Designing a nanobody against a Flavobacterium DUF4844 domain-containing protein

The surface covered by the binder was a largely helical face of the target, a DUF4844 domain-containing protein from Flavobacterium, together with adjoining loops. The binder was a nanobody of 121 residues, numbered here sequentially rather than by an antibody scheme. All structures and outcomes below are model predictions, plausible but never checked by experiment.

Target sequence: MSKKEDLIIKLLELKSGCKFERNESLFYSGISDNALKMHLNKLLNNSIDDFIFKIKNGADKIEFQKLIEKGVNQFNSFNLDTEERERICLYYEEIMDIIKLESSDGILNKWMYGFDF

Starting binder: QVQLVESGGGLVQAGGSLRLSCAASGRTDGIRPMGWFRQAPGKEREFVAVVRWFDGSTDYAHSVKGRFTISRDNAKNTVYLQMNSLKPEDTAVYYCAVIVRGFDRPYELYWGQGTQVTVSS

Predicted starting complex, target first:
Amino acid sequence: MSKKEDLIIKLLELKSGCKFERNESLFYSGISDNALKMHLNKLLNNSIDDFIFKIKNGADKIEFQKLIEKGVNQFNSFNLDTEERERICLYYEEIMDIIKLESSDGILNKWMYGFDF
Amino acid sequence: QVQLVESGGGLVQAGGSLRLSCAASGRTDGIRPMGWFRQAPGKEREFVAVVRWFDGSTDYAHSVKGRFTISRDNAKNTVYLQMNSLKPEDTAVYYCAVIVRGFDRPYELYWGQGTQVTVSS
Repeated sequence: MSKKEDLIIKLLELKSGCKFERNESLFYSGISDNALKMHLNKLLNNSIDDFIFKIKNGADKIEFQKLIEKGVNQFNSFNLDTEERERICLYYEEIMDIIKLESSDGILNKWMYGFDF
Repeated sequence: QVQLVESGGGLVQAGGSLRLSCAASGRTDGIRPMGWFRQAPGKEREFVAVVRWFDGSTDYAHSVKGRFTISRDNAKNTVYLQMNSLKPEDTAVYYCAVIVRGFDRPYELYWGQGTQVTVSS
């Protein structure tokens, strides 16, 4: 079994999971609006598919980081509060953990907090 | 590394009040939600309340809503839990918790040592 297949299996497990649900261990209230929850889940799953594609075609650190940036920017058209934006960042950190990417090199923090320092 | 120090626990009669405090120290940049969990003997640790750093929004477990109020002092990196109308079922060890995130990690969750709250009938 290739190491690529193992990473893809883990990403598919994340894709199939129920996301944006209440999770008290993360201090996350969940999204009560089912239409919004389904929409955000679809956007995150599209992003997961992008990572799967890049794994199959061989990607480096910078290419994965560009996918993170593309992924979080999908959510800019929503009026999301801090809690939702934090949860989204945690999903991308979970993706990073799966694919063995140690850092977004500031992409998540910039998107989350708007740092221009 | 973050250190959390709880205080304010004790023995109180049913219907009484207590105020818990939790002070965060150490590496506190990037602190996000802070909150409280509790664990009664023989039971799993359960969520009580949370306050979020940037917008101050709060959330509560159903069992304490309307009786407990969480607040924070941003200048002191301290969160408070005002517990009113206490019931014997509120008896537990109360744990402070905080999420602190570094660049190279998915998230870091830190727990305090806990403070005992005992509500007598």

One stretch of this surface ran from target R22 to S29 and included the aromatic F27. A helix supplied the acidic E83, E86, E93 and D97, with C89 and L90 among them, and L108, N109, M112 and Y113 lay in a later helical segment. The starting binder could not be placed reliably on the target. It served as the first baseline, meaning the best design so far, on which each substitution was made and against which it was judged.

Trial 1. Predicted binding of the target deteriorated after F54K. This substitution replaced an aromatic ring in CDR2 with a flexible, positively charged side chain. Neither version had a dependable pose, so no contact could explain the decline, and F54 stayed.

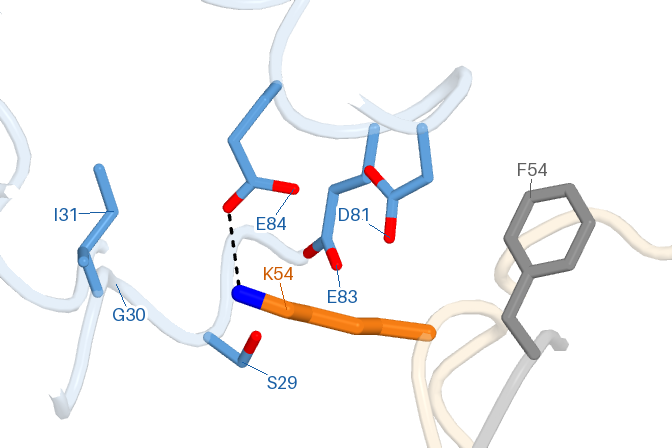
Binder substitution F54K, with the old binder laid onto the new pose, near target S29, D81, E83 and E84; in the close-ups the old side chain is gray, the new one orange and the target's residues blue. Only one of the repeated predictions is pictured each time, with dashes for its possible hydrogen bonds; the text counts only contacts that most of the models share.

Trial 2. Y107R, in CDR3, weakened the predicted affinity for the target. The binder's placement was uncertain with either tyrosine or arginine, which left the result without a structural explanation. The starting design remained the baseline.

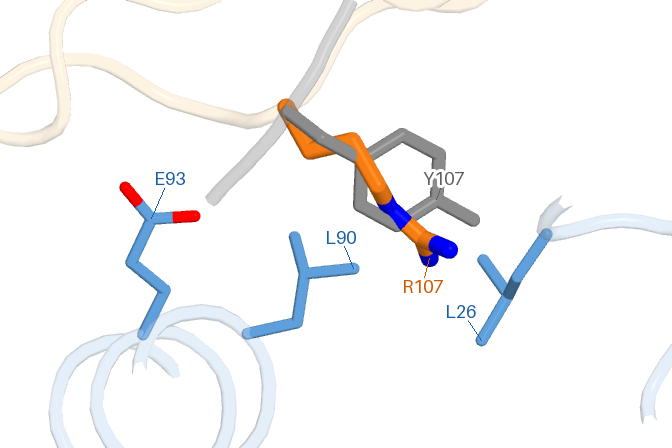
Binder substitution Y107R, with target L26, L90 and E93.

Trial 3. Relative to the baseline, P33K made the modelled interaction far stronger. With lysine at this CDR1 position, a well-defined pose emerged. Binder K33 formed salt bridges with target E83 and E86, packed against target F27 and hydrogen-bonded to the backbone of that residue. Lysine probably suited the spot because its hydrocarbon stem could lie against a ring while its charged tip reached the acids. P33K was carried forward.

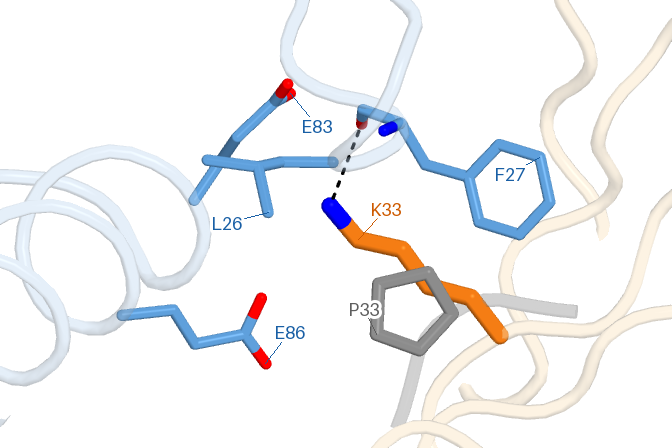
Binder substitution P33K, with target L26, F27, E83 and E86.

Trial 4. After R101D, predicted binding deteriorated sharply. Binder R101, in CDR3, had rested against target Y113 and F117, whereas the aspartate variant could not be placed with confidence. A short, negative side chain was presumably a poor partner for aromatic rings, and perhaps unwelcome near so acidic a surface. R101 was kept.

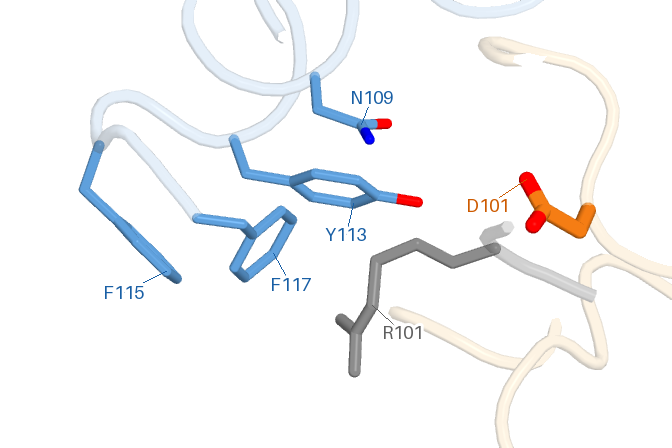
Binder substitution R101D, with target N109, Y113, F115 and F117.

Trial 5. R101K lowered the computed affinity for the target. Lysine preserved the positive charge and still touched target Y113 and F117, so the contacts alone did not explain the loss. One possibility is that arginine's flat guanidinium group lay against the rings better than an amine could. The baseline was unchanged.

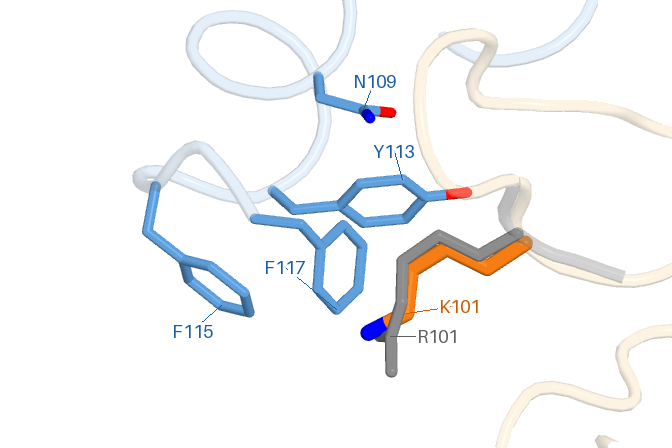
Binder substitution R101K, with target N109, Y113, F115 and F117.

Trial 6. Compared with the baseline, K33W made the predicted interaction far weaker. The lysine had linked the binder to target F27, E83 and E86, and with tryptophan no reliable pose remained. A bulky, neutral ring could not form salt bridges with the glutamates, which likely contributed. K33 stayed.

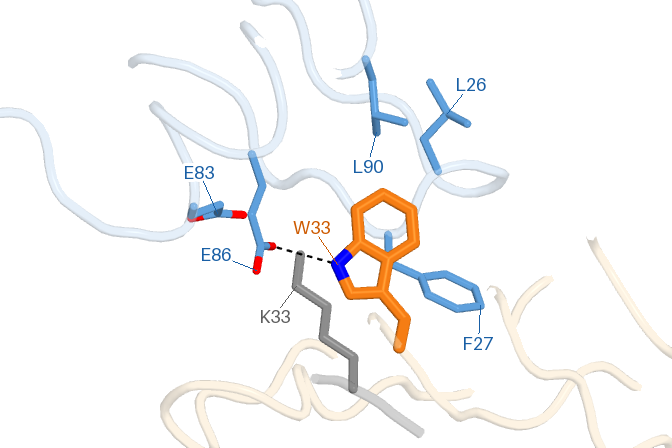
Binder substitution K33W, with target L26, F27, E83, E86 and L90.

Trial 7. Modelled binding improved greatly after Y107R, this time made on the binder carrying K33. Tyrosine had hydrogen-bonded to the backbone of target L26 and packed against target E86 and L90. Arginine did the same and added a salt bridge with E86. Elsewhere, binder D59 gained a hydrogen bond to target S29, the backbone of binder Y60 bonded to target R22, and binder R105 paired with target E93. Packing was lost between binder F37 and target E24, and between binder P106 and target N109. The contrast with trial 2 suggested that arginine paid off only once K33 had settled the pose: a substitution's value can depend on its background. The baseline became P33K/Y107R.

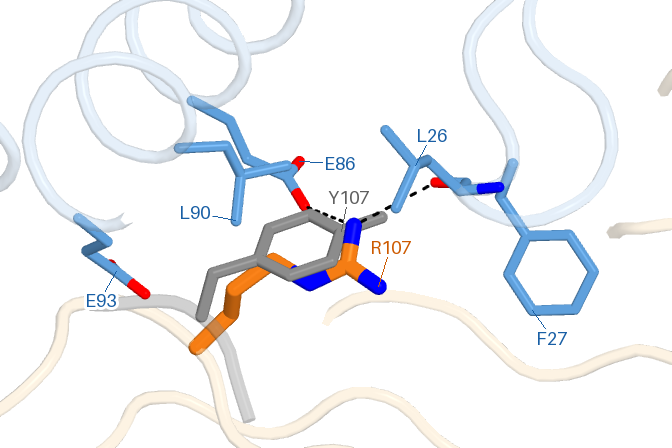
Binder substitution Y107R, with target L26, F27, E86, L90 and E93.

Trial 8. G102N greatly weakened the predicted affinity. The backbone of this CDR3 glycine had hydrogen-bonded to target N109, and the asparagine variant had no trustworthy pose. Glycine can adopt backbone angles that are costly for other residues, so the loop may have depended on that freedom. G102 was retained.

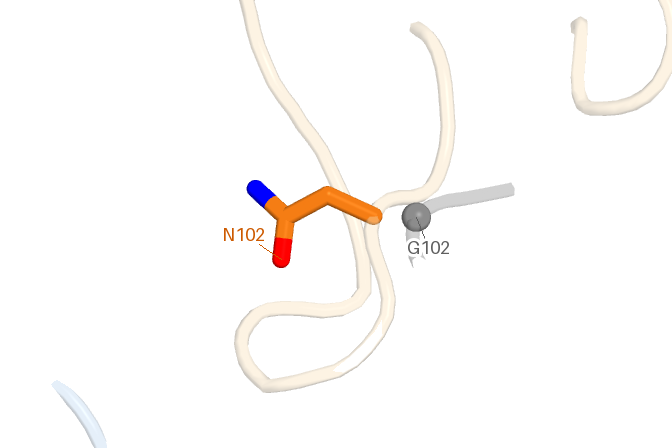
Binder substitution G102N, with no target residue near enough to be drawn.

Trial 9. Against the baseline, I99V made the computed interaction much weaker. Binder I99, in CDR3, had packed against target F27, and with valine the placement became uncertain. Valine is shorter by only a methylene group, which suggested that the fit around the ring left little tolerance for a gap. I99 stayed.

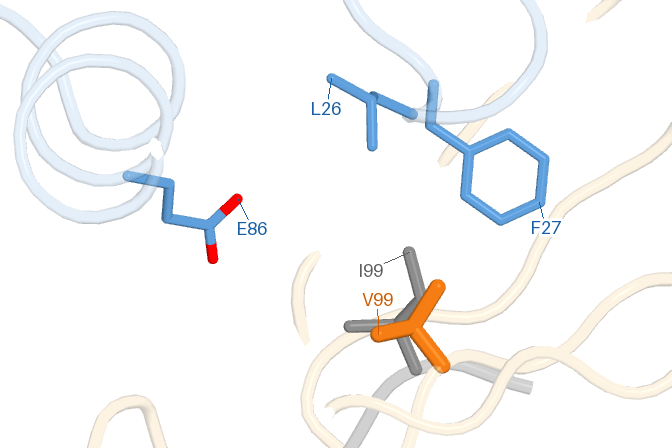
Binder substitution I99V, with target L26, F27 and E86.

Trial 10. Predicted binding fell steeply after R105V. This CDR3 arginine had lain along target E93 and formed salt bridges with target E93 and D97. Valine offered neither the reach nor the charge, a likely reason that the model no longer found a dependable pose. The substitution was discarded.

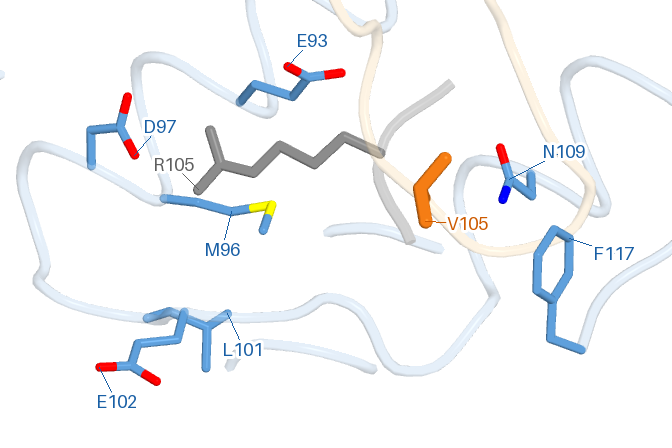
Binder substitution R105V, laid onto the earlier design's pose, with target E93, M96, D97 and N109.

Trial 11. R32Y reduced the expected affinity by a wide margin. Binder R32, in CDR1, had formed a salt bridge with target E86 while packing against target Y113. Tyrosine could in principle pack against a ring but could not replace the charge, which may be why the variant lacked a well-defined pose. R32 was kept.

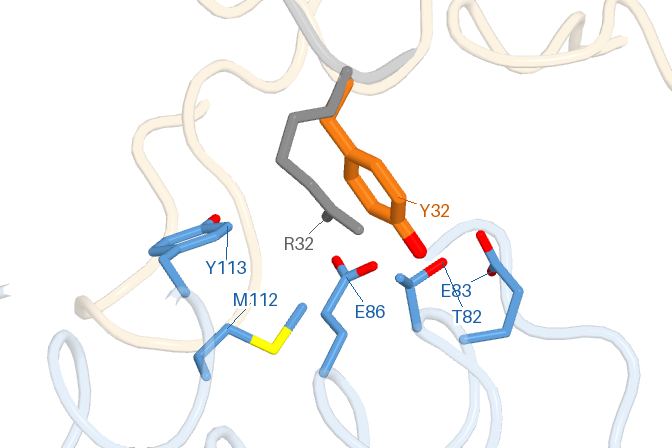
Binder substitution R32Y, laid onto the earlier design's pose, with target E83, E86, M112 and Y113.

Trial 12. Relative to the baseline, R52H made the modelled interaction far weaker. Binder R52, in CDR2, had hydrogen-bonded to target S29 and met target E83 through both packing and a salt bridge. The histidine variant could not be placed reliably. Shorter and mostly uncharged at neutral pH, histidine was probably unable to serve both partners. R52 stayed.

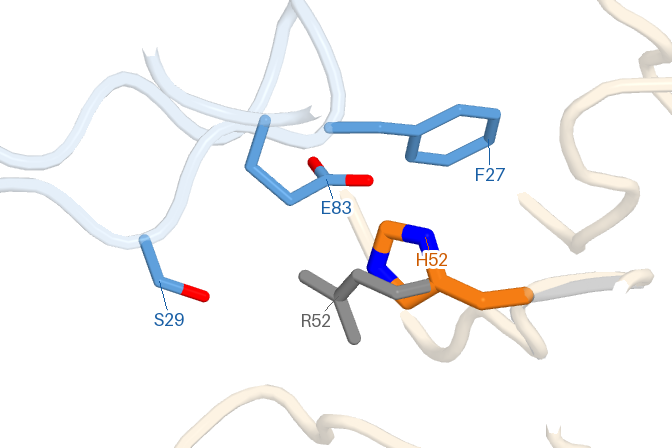
Binder substitution R52H, laid onto the earlier design's pose, with target F27, S29 and E83.

Trial 13. After G35Y, computed binding deteriorated severely. Binder G35, at the end of CDR1, had only grazed target F27, yet tyrosine there left the pose unresolved. The glycine's likely role was to leave room for the target's ring, so a residue with little contact could still matter. G35 was retained.

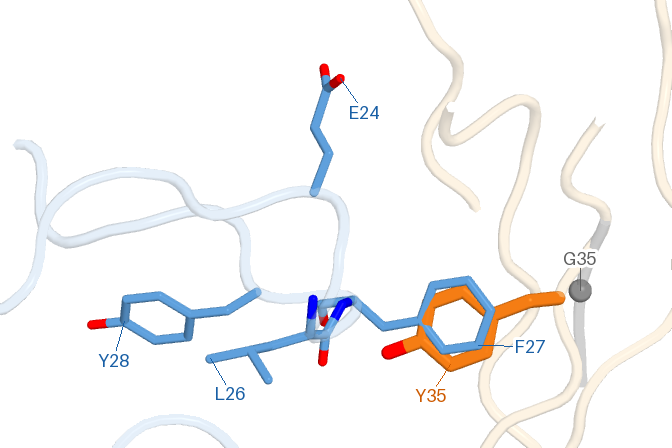
Binder substitution G35Y, laid onto the earlier design's pose, with target E24, L26, F27 and Y28.

Trial 14. P106V improved the predicted affinity. This CDR3 proline had packed against target C89, L108 and M112, with a backbone hydrogen bond to target Y113. Valine preserved these contacts, added packing against target N109 and made a new backbone hydrogen bond to target E93. Unlike proline, valine has a backbone NH to donate, which plausibly helped while the side chain stayed compact and nonpolar. The gain came even though binder K33 no longer packed against target F27 and binder R105 lost its salt bridge with target E93. The baseline became P33K/P106V/Y107R.

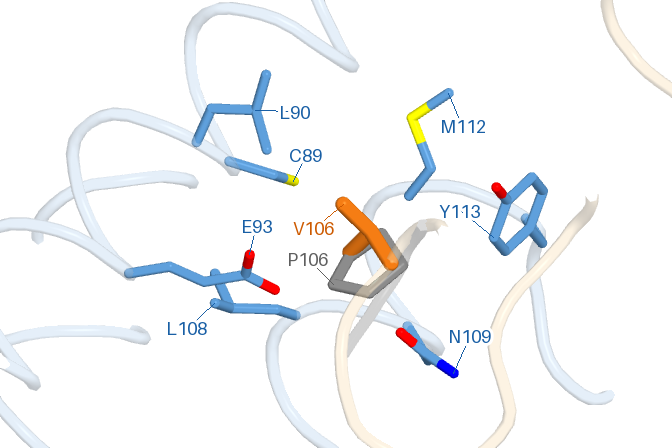
Binder substitution P106V, with target C89, E93, L108, N109, M112 and Y113.

Trial 15. Compared with the baseline, F103S made the predicted interaction neither appreciably stronger nor weaker. This CDR3 position hydrogen-bonded to target N109 through its backbone, and serine did so just as phenylalanine had. The ring apparently contributed little. With no clear gain, F103 stayed.

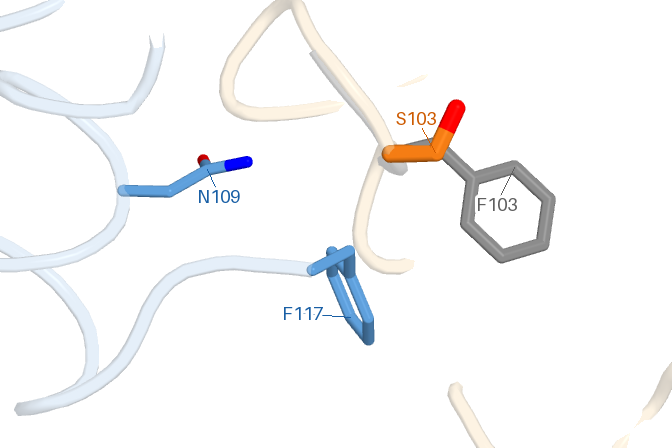
Binder substitution F103S, with target N109 and F117.

Trial 16. Modelled binding remained comparable after F103I. The backbone hydrogen bond to target N109 again survived. Aromatic, small polar and branched nonpolar side chains had now fared alike, as might be expected where the main chain makes the contact. The baseline was unchanged.

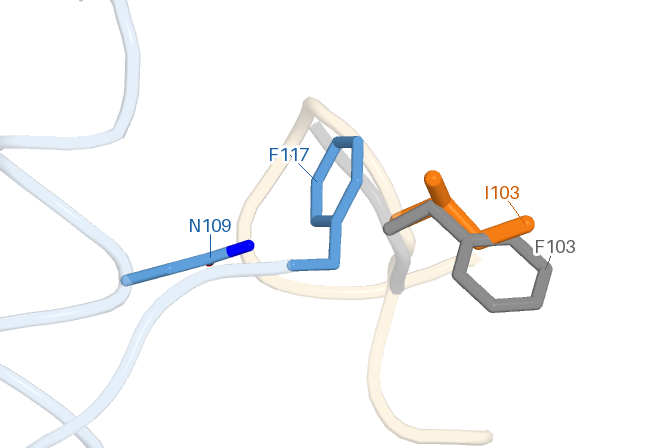
Binder substitution F103I, with target N109 and F117.

Trial 17. K33N weakened the computed affinity. Asparagine packed against target F27 but gave up lysine's hydrogen bond to that residue's backbone and its salt bridges with target E83 and E86. Binder R101 gained contact with target F115, while binder R32 lost its packing on target Y113, binder R52 its packing on target E83, and binder D59 its hydrogen bond to target S29. Polarity without length and charge seemed insufficient, and K33 was kept.

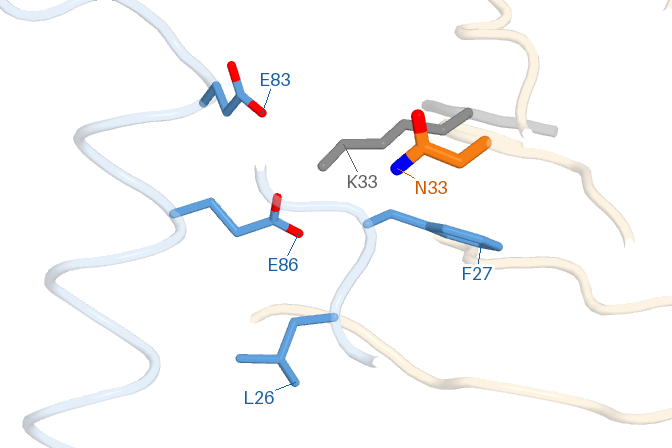
Binder substitution K33N, with target L26, F27, E83 and E86.

Trial 18. Relative to the baseline, K33W, now tried alongside V106 and R107, made the predicted interaction far weaker. Unlike in trial 6, a pose survived, with tryptophan against target F27. However, the lysine's salt bridges and hydrogen bond were gone, as were the hydrogen bonds from binder R52 and D59 to target S29 and from the backbone of binder Y60 to target R22. Tryptophan did more harm than asparagine, perhaps because its bulk disturbed neighboring contacts on top of the loss of charge. K33 stayed.

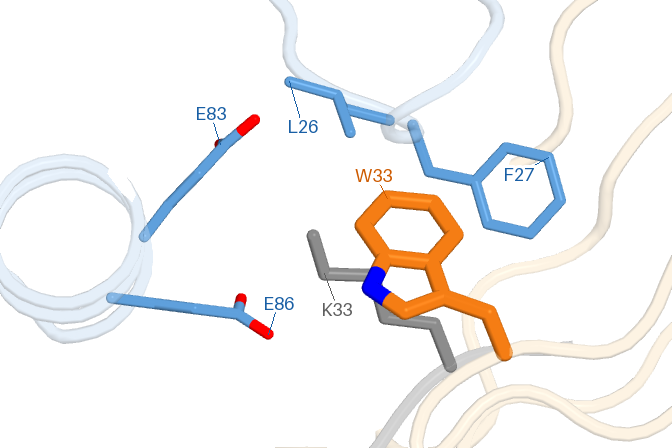
Binder substitution K33W, with target L26, F27, E83 and E86.

The best design overall was P33K/P106V/Y107R. It was predicted to bind far better than the starting nanobody, and its interface was modelled with confidence.

Final binder: QVQLVESGGGLVQAGGSLRLSCAASGRTDGIRKMGWFRQAPGKEREFVAVVRWFDGSTDYAHSVKGRFTISRDNAKNTVYLQMNSLKPEDTAVYYCAVIVRGFDRVRELYWGQGTQVTVSS

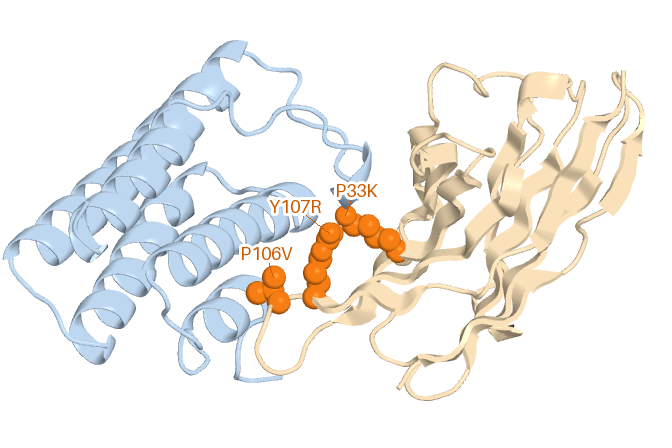
The whole final complex, with the target pale blue, the binder pale orange and the side chains that differ from the start as orange spheres.

Taken together, the predictions favored long, positively charged side chains facing the target's acids: binder R32, K33, R52 and R107 around target E83 and E86, and binder R105 by target E93 and D97. Charge alone was no guarantee, since F54K fared worse and arginine outperformed lysine at binder position 101, beside target Y113.

Around target F27, the predictions favored a close nonpolar fit, supplied by binder F37, F47, V50, A97 and I99, with G35 apparently leaving space. Binder D59 and Y60 held the nearby polar edge at target R22 and S29, although those positions were never varied. In CDR3, glycine was preferred at 102, and valine over proline at 106, against target C89, L108, N109 and M112, while 103 accepted each side chain tried. The changes to avoid, by these predictions, were removing the positive charges that met the acidic helix, placing an acid at 101, shortening I99, and adding bulk at binder positions 33, 35 or 102.